# An antibody Fv against a DUF86 protein

Our target is a DUF86 domain-containing protein from Cytophagales, or possibly one domain of it. The site we will look at is almost entirely helical, with hydrophobic side chains lying among acidic and basic ones.

Target sequence: MTAYTQQLEEFIQDVLITIHANIRDLEEKKSFADPEEHDYIDGRLFSYIEMMAVLRASARDAGIDPAAIGL

Starting antibody Fv: VH: QVQLVQSGAEVKKPGASVKVSCKASGYNFAVFAYNWVRQATGQGLEWMGGMDLAEGETGYAQKFQGRVTMTTNTAISTAYMELSSLRSEDTAVYYCVRLMIYYLDGRWRAFIDPWGQGTLVTVSS VL: QSVLTQPPSASGTPGQRVTISCSGSSSNIGRTSVSWYQQLPGTAPKLLIYSNNLRLSGVPDRFSGSKSGTSASLAIGGLQSEDEADYYCAAADDSNPLETVFGGGTRLTVL

Predicted starting complex, target first:
Amino acid sequence: MTAYTQQLEEFIQDVLITIHANIRDLEEKKSFADPEEHDYIDGRLFSYIEMMAVLRASARDAGIDPAAIGL
Amino acid sequence: QVQLVQSGAEVKKPGASVKVSCKASGYNFAVFAYNWVRQATGQGLEWMGGMDLAEGETGYAQKFQGRVTMTTNTAISTAYMELSSLRSEDTAVYYCVRLMIYYLDGRWRAFIDPWGQGTLVTVSS
Amino acid sequence: QSVLTQPPSASGTPGQRVTISCSGSSSNIGRTSVSWYQQLPGTAPKLLIYSNNLRLSGVPDRFSGSKSGTSASLAIGGLQSEDEADYYCAAADDSNPLETVFGGGTRLTVL
């Protein structure tokens, strides 16, 4: 395994940790948000869900098991 | 406007087949998962099977294995469910639904949004 | 027989608070999220609550959801006549998230 390959793996993991944290934060905010904020939070959550689906499809196309990397 | 619009009601005889269509609009059809759920009159909701287009997976409930086929045409954002060897107990409203799935903190989260309007299939002699 | 267990009926008078239980197992509710659906007569079900307790935009705040262990609950406060409907809980199967498992449904009557 090259140093470049190791750096890419760490980069992807850092990105996914951030995405998961953002989803988690939105879910927590939604649980106590005022009703007028619900459209905004739903919009963001649904967009992250769509992006996770795109990432899963892209990983599979590249021959990577999505479950192995937390997708 | 995100929606799923299904084909119209069908009347079939026992032994025939039915194919219900479900056209998506307002979002990227090909990256989501879909379920087919049916409901006989006065009864509860029954999962028939589903497709995850992002993962390329399809699964059917054991009860329908061998009689159901679920397919898609991504060029026209349409899902299909075909049920063969129809019986009177297959009389039901058939729903197509988008299944929102994501993995977070080692656990799956899932919910259905939107539902199609439903397609009544009546099987009678 | 439904995978998740709900009472077949519930009732209340306007203004009261009603709860609807949903019991599952470690292979569904225990390890995945719960969602709740309202079905008015002659219509398709619609999403009320997703991810255990997140109320969909446009759903009145008198609807709330919770989960504890392998069980979940839908509460409807300030009961109104338009709340008369069938209510379903659902969860994913832990080993196959494509599979939605449903409760048997609860018919809510507003007296």
């Amino acid at each position: 395994m090259t140093a470049y390959t190791q750096q890419l793996e760490e980069f992807i993991q850092d990105v996914l940790i951030t995405i998961h944290a953002n989803i988690r934060d939105l879910e927590e905010k939604k649980s106590f948000a005022d009703p007028e904020e619900h459209d905004y939070i739903d919009g963001r959550l649904f967009s992250y869900i769509e992006m996770m689906a795109v990432l899963r499809a892209s990983a599979r196309d590249a021959g990577i098991d999505p479950a192995a990397i937390g997708l | 406007q995100v929606q799923l619009v299904q084909s119209g009601a069908e009347v079939k005889k026992p032994g025939a087949s039915v194919k219900v269509s479900c056209k998506a609009s307002g979002y990227n059809f090909a990256v989501f998962a879909y379920n087919w759920v049916r409901q006989a009159t006065g009864q509860g909701l029954e999962w028939m099977g589903g497709m995850d287009l992002a993962e390329g997976e399809t699964g059917y409930a054991q009860k329908f294995q061998g009689r159901v086929t679920m397919t898609t045409n991504t060029a026209i954002s349409t899902a299909y469910m075909e049920l063969s060897s129809l019986r009177s107990e297959d009389t039901a409203v058939y729903y197509c639904v988008r299944l929102m799935i994501y993995y977070l903190d080692g656990r799956w989260r899932a919910f259905i949004d939107p539902w199609g309007q439903g397609t009544l299939v009546t099987v009678s002699s | 027989q439904s995978v998740l267990t709900q009472p077949p009926s519930a009732s209340g008078t306007p203004g009261q608070r009603v709860t609807i239980s949903c019991s599952g197992s470690s292979s569904n509710i225990g390890r995945t999220s719960v969602s709740w659906y309202q079905q008015l007569p002659g219509t398709a079900p619609k999403l009320l609550i997703y991810s255990n307790n997140l109320r969909l935009s446009g759903v009145p705040d008198r609807f709330s959801g919770s989960k504890s262990g392998t069980s979940a609950s839908l509460a409807i406060g300030g009961l109104q006549s338009e709340d008369e409907a069938d209510y379903y809980c659902a969860a994913a199967d832990d080993s196959n998230p494509l599979e939605t498992v449903f409760g048997g449904g609860t018919r809510l009557t507003v007296l």

Numbering runs sequentially along each chain. I call antibody residues heavy or light, and any residue without that label is the target's. All the structures and the rises and falls in binding come from computation, and no measurement has confirmed them. We compare each candidate with the working design, meaning the best so far.

## CDR-H3, CDR-H2 and the light-chain contacts

We begin with heavy L104F and heavy D105S in CDR-H3, and the candidate ranks lower. Leucine sits against the target's H20 and I23, and phenylalanine keeps both while adding R24. Serine, though, gives up the aspartate's salt bridge to R24 and only grazes H20. The extra packing may not repay the lost charge pair.

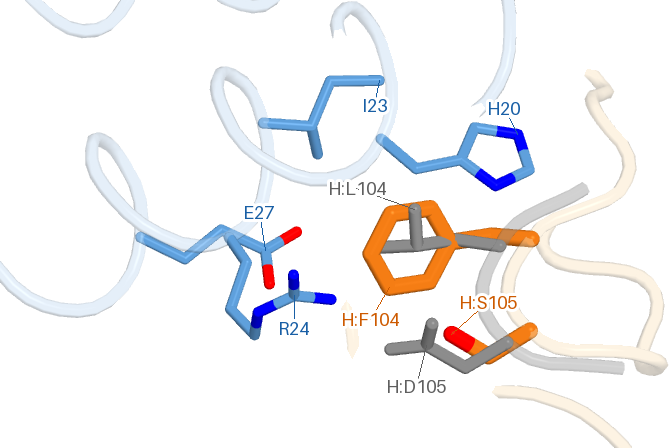
Heavy L104F and D105S beside H20, I23, R24 and E27, with old side chains gray, new ones orange and target residues blue. These views use one predicted model apiece and draw its polar contacts as dashes; some don't hold up in repeat predictions, and the text doesn't count them.

Now combine heavy F111P with light L54V and light S57D. Predicted binding is sharply reduced, and no reliable complex emerges. Heavy F111 had covered F46 and I49, light L54 lay against E27 and K30, and light S57 hydrogen-bonded to D39 and D42. Losing the ring could hurt, as could placing an aspartate among acids.

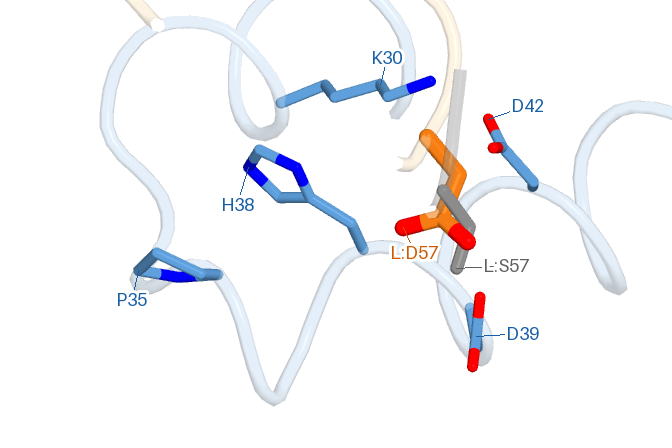
Light S57D with target K30, P35, H38, D39 and D42.

What about heavy L104Y alone? It is inferior by the score. Tyrosine keeps I23 and trades H20 for R24 and E27, while heavy V31 gains contact with A53. Notice that heavy D105 loses its salt bridge to R24 without being mutated. A bulky ring here seems to disturb its neighbor.

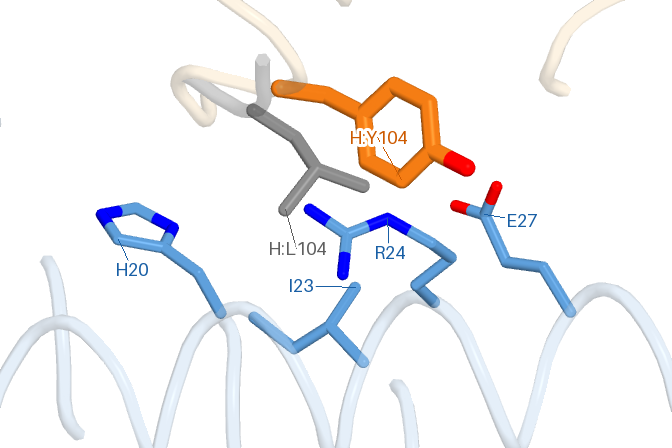
Heavy L104Y with target H20, I23, R24 and E27.

With heavy E55R in CDR-H2 and heavy L104K, we expect a much weaker binder. The glutamate had paired with R56 and R60, and the leucine lay near R24. There is no trustworthy structure to inspect, but both mutations bring positive charge toward arginines, so repulsion is a reasonable guess.

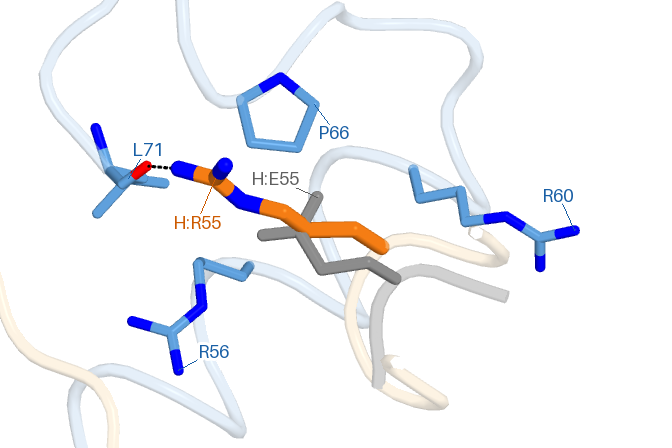
Heavy E55R with target R56, R60, P66 and L71.

Next, light L54V and light S57T in CDR-L2 give a candidate predicted to bind worse. Valine retains K30 but no longer reaches E27. Threonine adds a hydrogen bond to D42, yet loses the one to D39 and the packing on H38. Nearby, light S51 gains a bond to E27 and light Y50 loses its bond to K30. These branched side chains apparently fit less well, at least together.

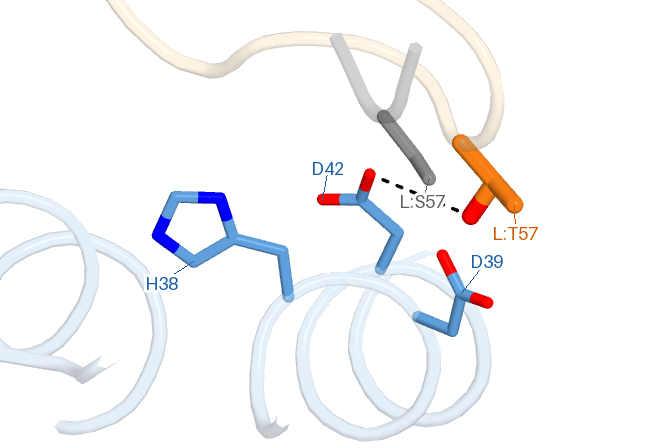
Light S57T with target H38, D39 and D42.

Take heavy L104R, light Y50M and light L56D together, and the design ranks far lower, with its placement uncertain. Light Y50, a framework residue, had hydrogen-bonded to K30 and D42 and rested on L45 and F46. Methionine lacks its ring and hydroxyl. The other mutations put charges near like charges, R24 and D42 respectively, so any of them could contribute.

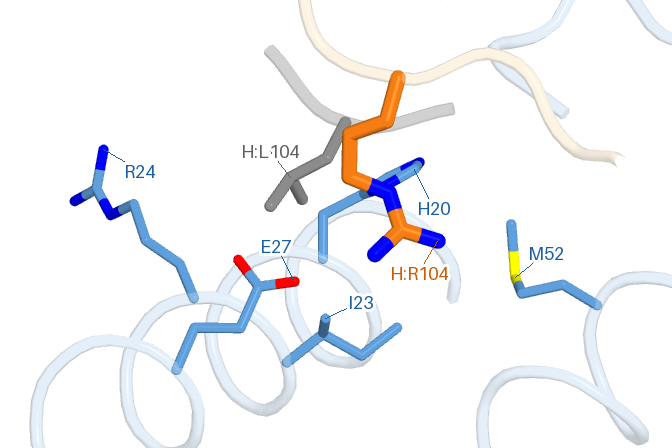
Heavy L104R with target H20, I23, R24, E27 and M52.

## Around the target's R56 and I49

Heavy E55A comes paired with heavy I101K, and predicted binding is improved. Alanine surrenders the salt bridges to R56 and R60 and simply rests against R60. At heavy 101, where isoleucine only brushed I49 and R56, the lysine's backbone hydrogen-bonds to R56. Heavy V31 also picks up A53. A resettled loop might be responsible, since charge alone would argue against both mutations. This becomes the working design.

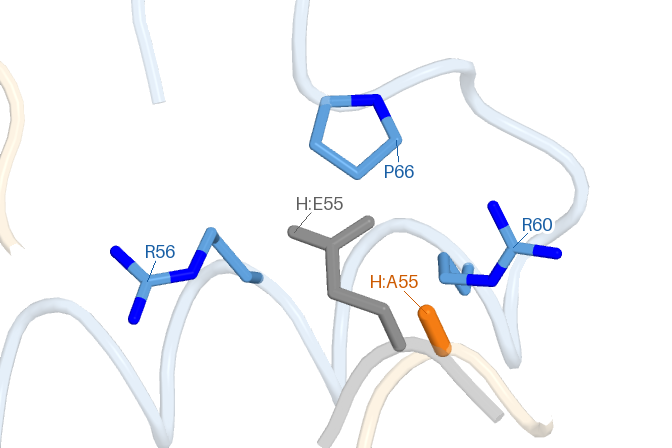
Heavy E55A with target R56, R60 and P66.

On that background, heavy K101R, heavy Y102R and light Y50L are predicted to bind much worse, and yield no dependable pose. Heavy K101 had the backbone bond to R56. Heavy Y102 spanned I23, E27 and I49, with a hydrogen bond to E27, while light Y50 covered L45 and F46 and bonded to D42. Removing both tyrosines probably strips away too much fitted surface.

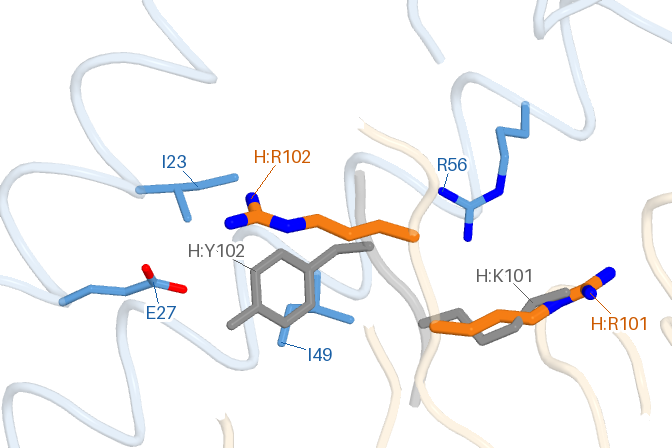
Heavy Y102R and K101R, overlaid on the earlier design's pose, with target I23, E27, I49 and R56.

For heavy F32L, heavy K101F and heavy Y102F, predicted binding is essentially unchanged. Heavy 32 in CDR-H1 lets go of E50, and heavy 101 swaps its backbone bond for packing on R56. Heavy F102 loses E27 but still covers I23 and I49. Elsewhere, heavy E57 gains a salt bridge to R60 and heavy V31 leaves A53. Gains and losses may cancel, and we keep the working design.

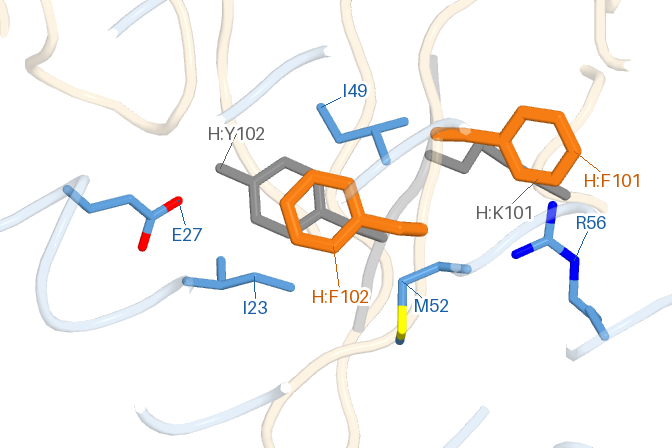
Heavy Y102F and K101F with target I23, E27, I49, M52 and R56.

## CDR-L2 and the aromatic contacts

Here is a single mutation in CDR-L2, light R55Q, and it is superior by the score. Glutamine preserves the arginine's backbone hydrogen bond to K30 and also settles against H38. A neutral side chain plausibly sits more comfortably near that lysine and histidine. We carry it forward.

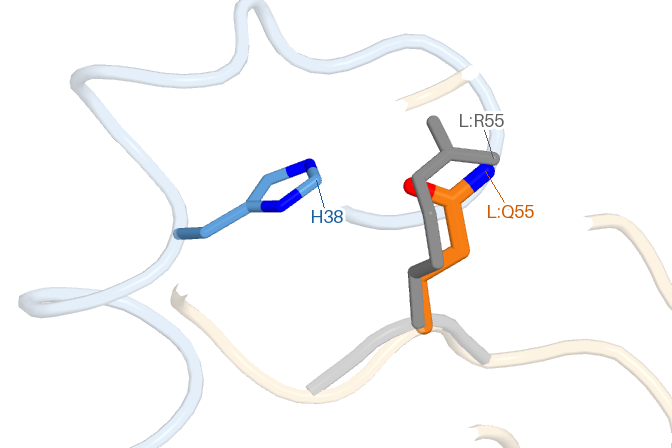
Light R55Q with target H38.

Heavy Y102P with heavy Y103H ranks far lower. Proline holds on to I49 but loses I23 and E27, and histidine only skims H20 where the tyrosine had lain on G70. Heavy K101 and heavy W108 both come away from R56. Proline restricts the backbone, so it may be reshaping CDR-H3 as well as removing a ring.

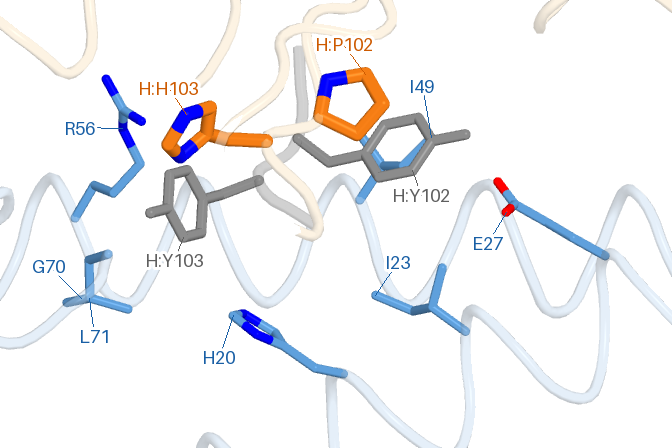
Heavy Y102P and Y103H with target H20, I23, E27, I49, R56, G70 and L71.

Suppose we make heavy V31I, light Y50K and light S51A. We get a much weaker expected binder that cannot be placed with confidence. Heavy V31 had fitted against A53 and V54, and light S51 scarcely met E27. I suspect the loss of light Y50 from L45, F46 and D42, although this combination cannot establish that.

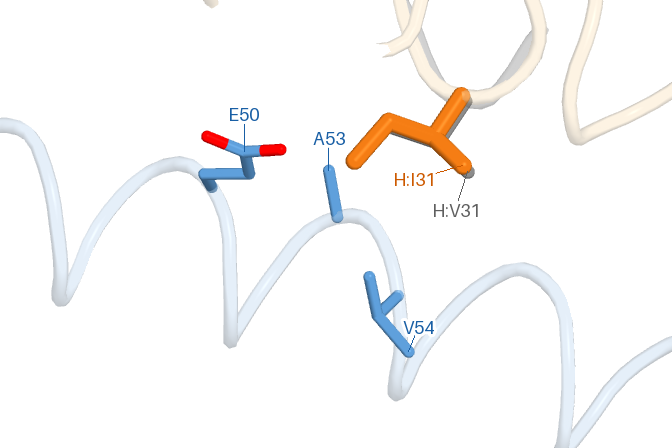
Heavy V31I, overlaid on the earlier design's pose, with target E50, A53 and V54.

The candidate with heavy F111H and light L56V is far inferior by the score. Phenylalanine had covered F46 and I49, whereas the more polar histidine makes no lasting contact. Light 56 is marginal both before and after. Light Y50 also leaves F46 and heavy W108 leaves R56, though light L54 gains S31. Uncovering the hydrophobic patch is the likeliest cost.

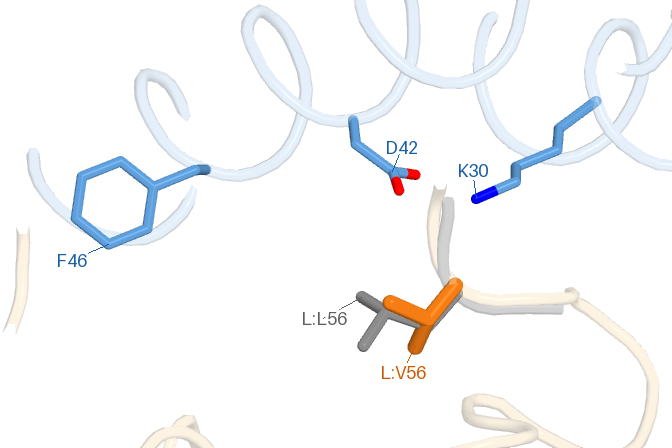
Light L56V with target K30, D42 and F46.

When we introduce heavy Y102G and light L54A, predicted binding falls steeply and no convincing pose remains. The tyrosine had reached I23, E27 and I49, and the leucine E27 and K30. Such small replacements would presumably leave gaps around E27, and glycine may loosen the loop.

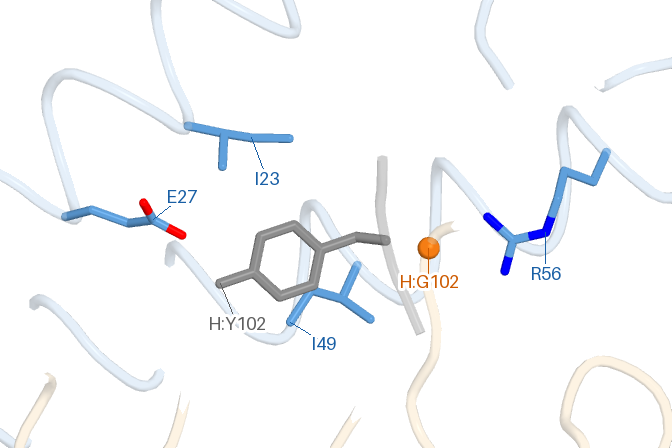
Heavy Y102G, overlaid on the earlier design's pose, with target I23, E27, I49 and R56.

Pair heavy F32L with heavy Y102P, and the result is predicted to bind far worse. Leucine drops E50, which heavy Y27 now contacts. Proline keeps only I49, and heavy K101 loses its bond to R56. Because heavy F32L appeared earlier in a candidate that held level, suspicion falls mainly on the proline.

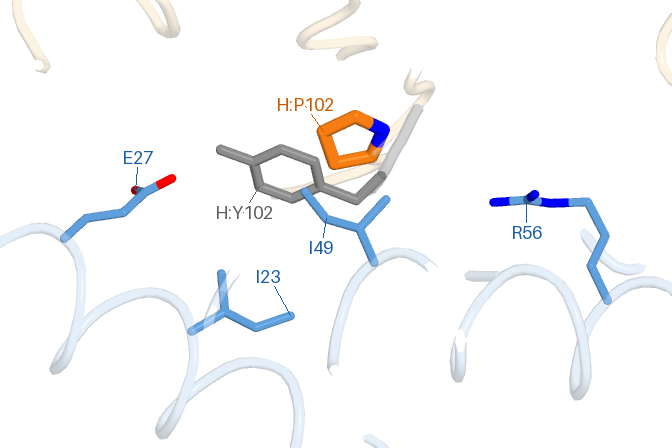
Heavy Y102P with target I23, E27, I49 and R56.

## Beside F46 and along the rim

Staying in CDR-H3, heavy R107I and heavy D113Y rank higher. Heavy 107 has no persistent target contact in either form. At heavy 113, an aspartate that hardly reached F46 becomes a tyrosine lying against it, and the backbone of heavy N28 gains a hydrogen bond to E50. A ring should suit F46 better than a charge does, though the mutations share the credit. Both enter the working design.

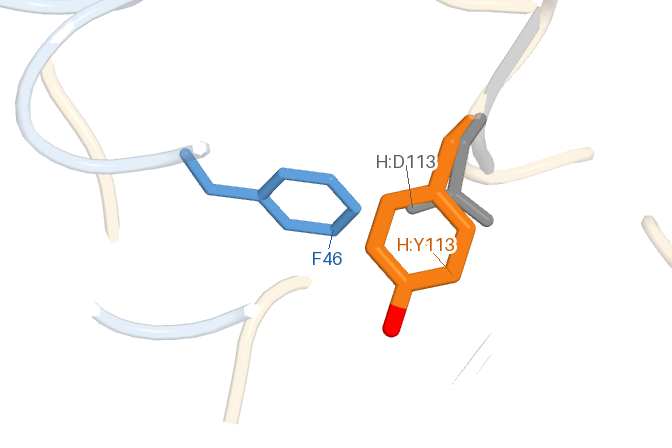
Heavy D113Y with target F46.

With heavy K101L and the reversion light Q55R, predicted binding is reduced. Both positions keep their backbone bonds, to R56 and K30 respectively, but arginine gives up H38. Heavy N28 loses its bond to E50, and packing slips between heavy Y102 and E27 and between heavy L104 and R24. This agrees with the earlier preference for glutamine, though the leucine may matter too.

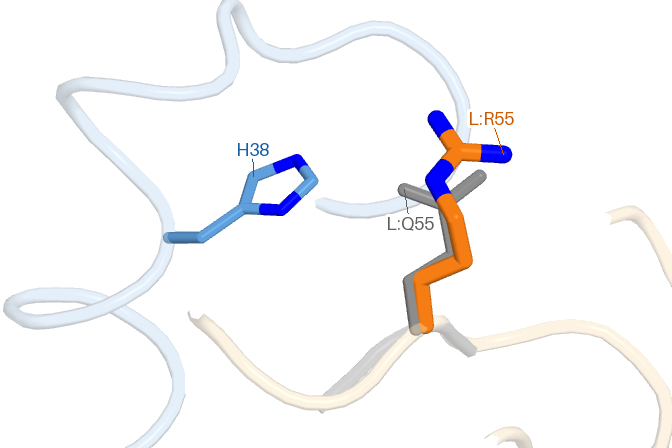
Light Q55R with target H38.

Now consider heavy Y34H, heavy A55E and light P97L, which together are expected to make a stronger binder. Heavy 34 in CDR-H1 and light 97 in CDR-L3 have no stable target contact before or after. The restored glutamate exchanges alanine's packing on R60 for a salt bridge to R56, while heavy K101 loses its backbone bond there. The charge pair may help, but designs have advanced both with and without it, and indirect effects are possible. We keep all three.

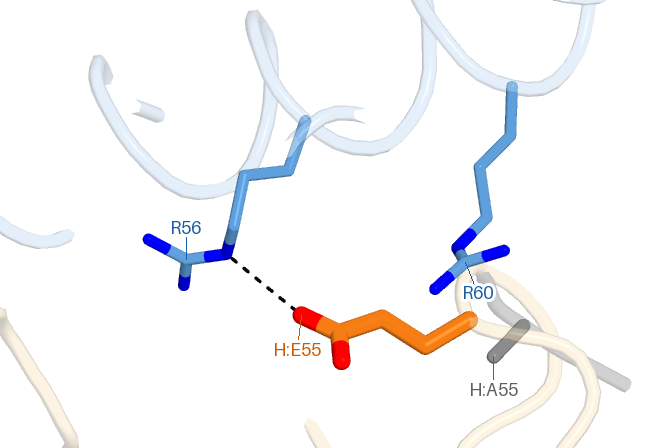
Heavy A55E with target R56 and R60.

## What this target asks of a binder

That candidate is our best overall, ranking far above the start with a confidently modelled interface. It carries heavy Y34H, I101K, R107I and D113Y, plus light R55Q and P97L.

Final antibody Fv: VH: QVQLVQSGAEVKKPGASVKVSCKASGYNFAVFAHNWVRQATGQGLEWMGGMDLAEGETGYAQKFQGRVTMTTNTAISTAYMELSSLRSEDTAVYYCVRLMKYYLDGIWRAFIYPWGQGTLVTVSS VL: QSVLTQPPSASGTPGQRVTISCSGSSSNIGRTSVSWYQQLPGTAPKLLIYSNNLQLSGVPDRFSGSKSGTSASLAIGGLQSEDEADYYCAAADDSNLLETVFGGGTRLTVL

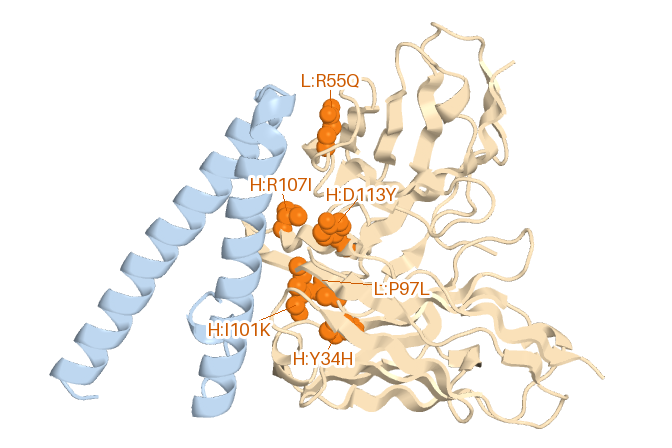
The whole final complex, with the target pale blue, the binder pale orange and side chains that differ from the start as orange spheres.

The predictions favor hydrophobic cover over F46 and I49, supplied by heavy M100, F111 and Y113, with light Y50 extending it to L45 and bonding to K30 and D42. Heavy 102 appears to need a ring spanning I23 and I49, though its hydroxyl may be dispensable.

Around that center, they favor leucine at heavy 104 and complementary charges: heavy D105 for R24, heavy R109 for E27 and, less certainly, heavy E55 for R56. Heavy K101 remains close to R56 despite their like charge, so I would not treat lysine there as a requirement. In CDR-L2, the preference is for leucine at light 54, neutral glutamine at light 55 and a small serine at light 57, facing D39 and D42.

As for what to avoid, the predictions disfavor rings or positive charges at heavy 104, proline or glycine at heavy 102, and replacing heavy F111 or light Y50. Most of those warnings come from combined mutations, so hold each individual one with some caution.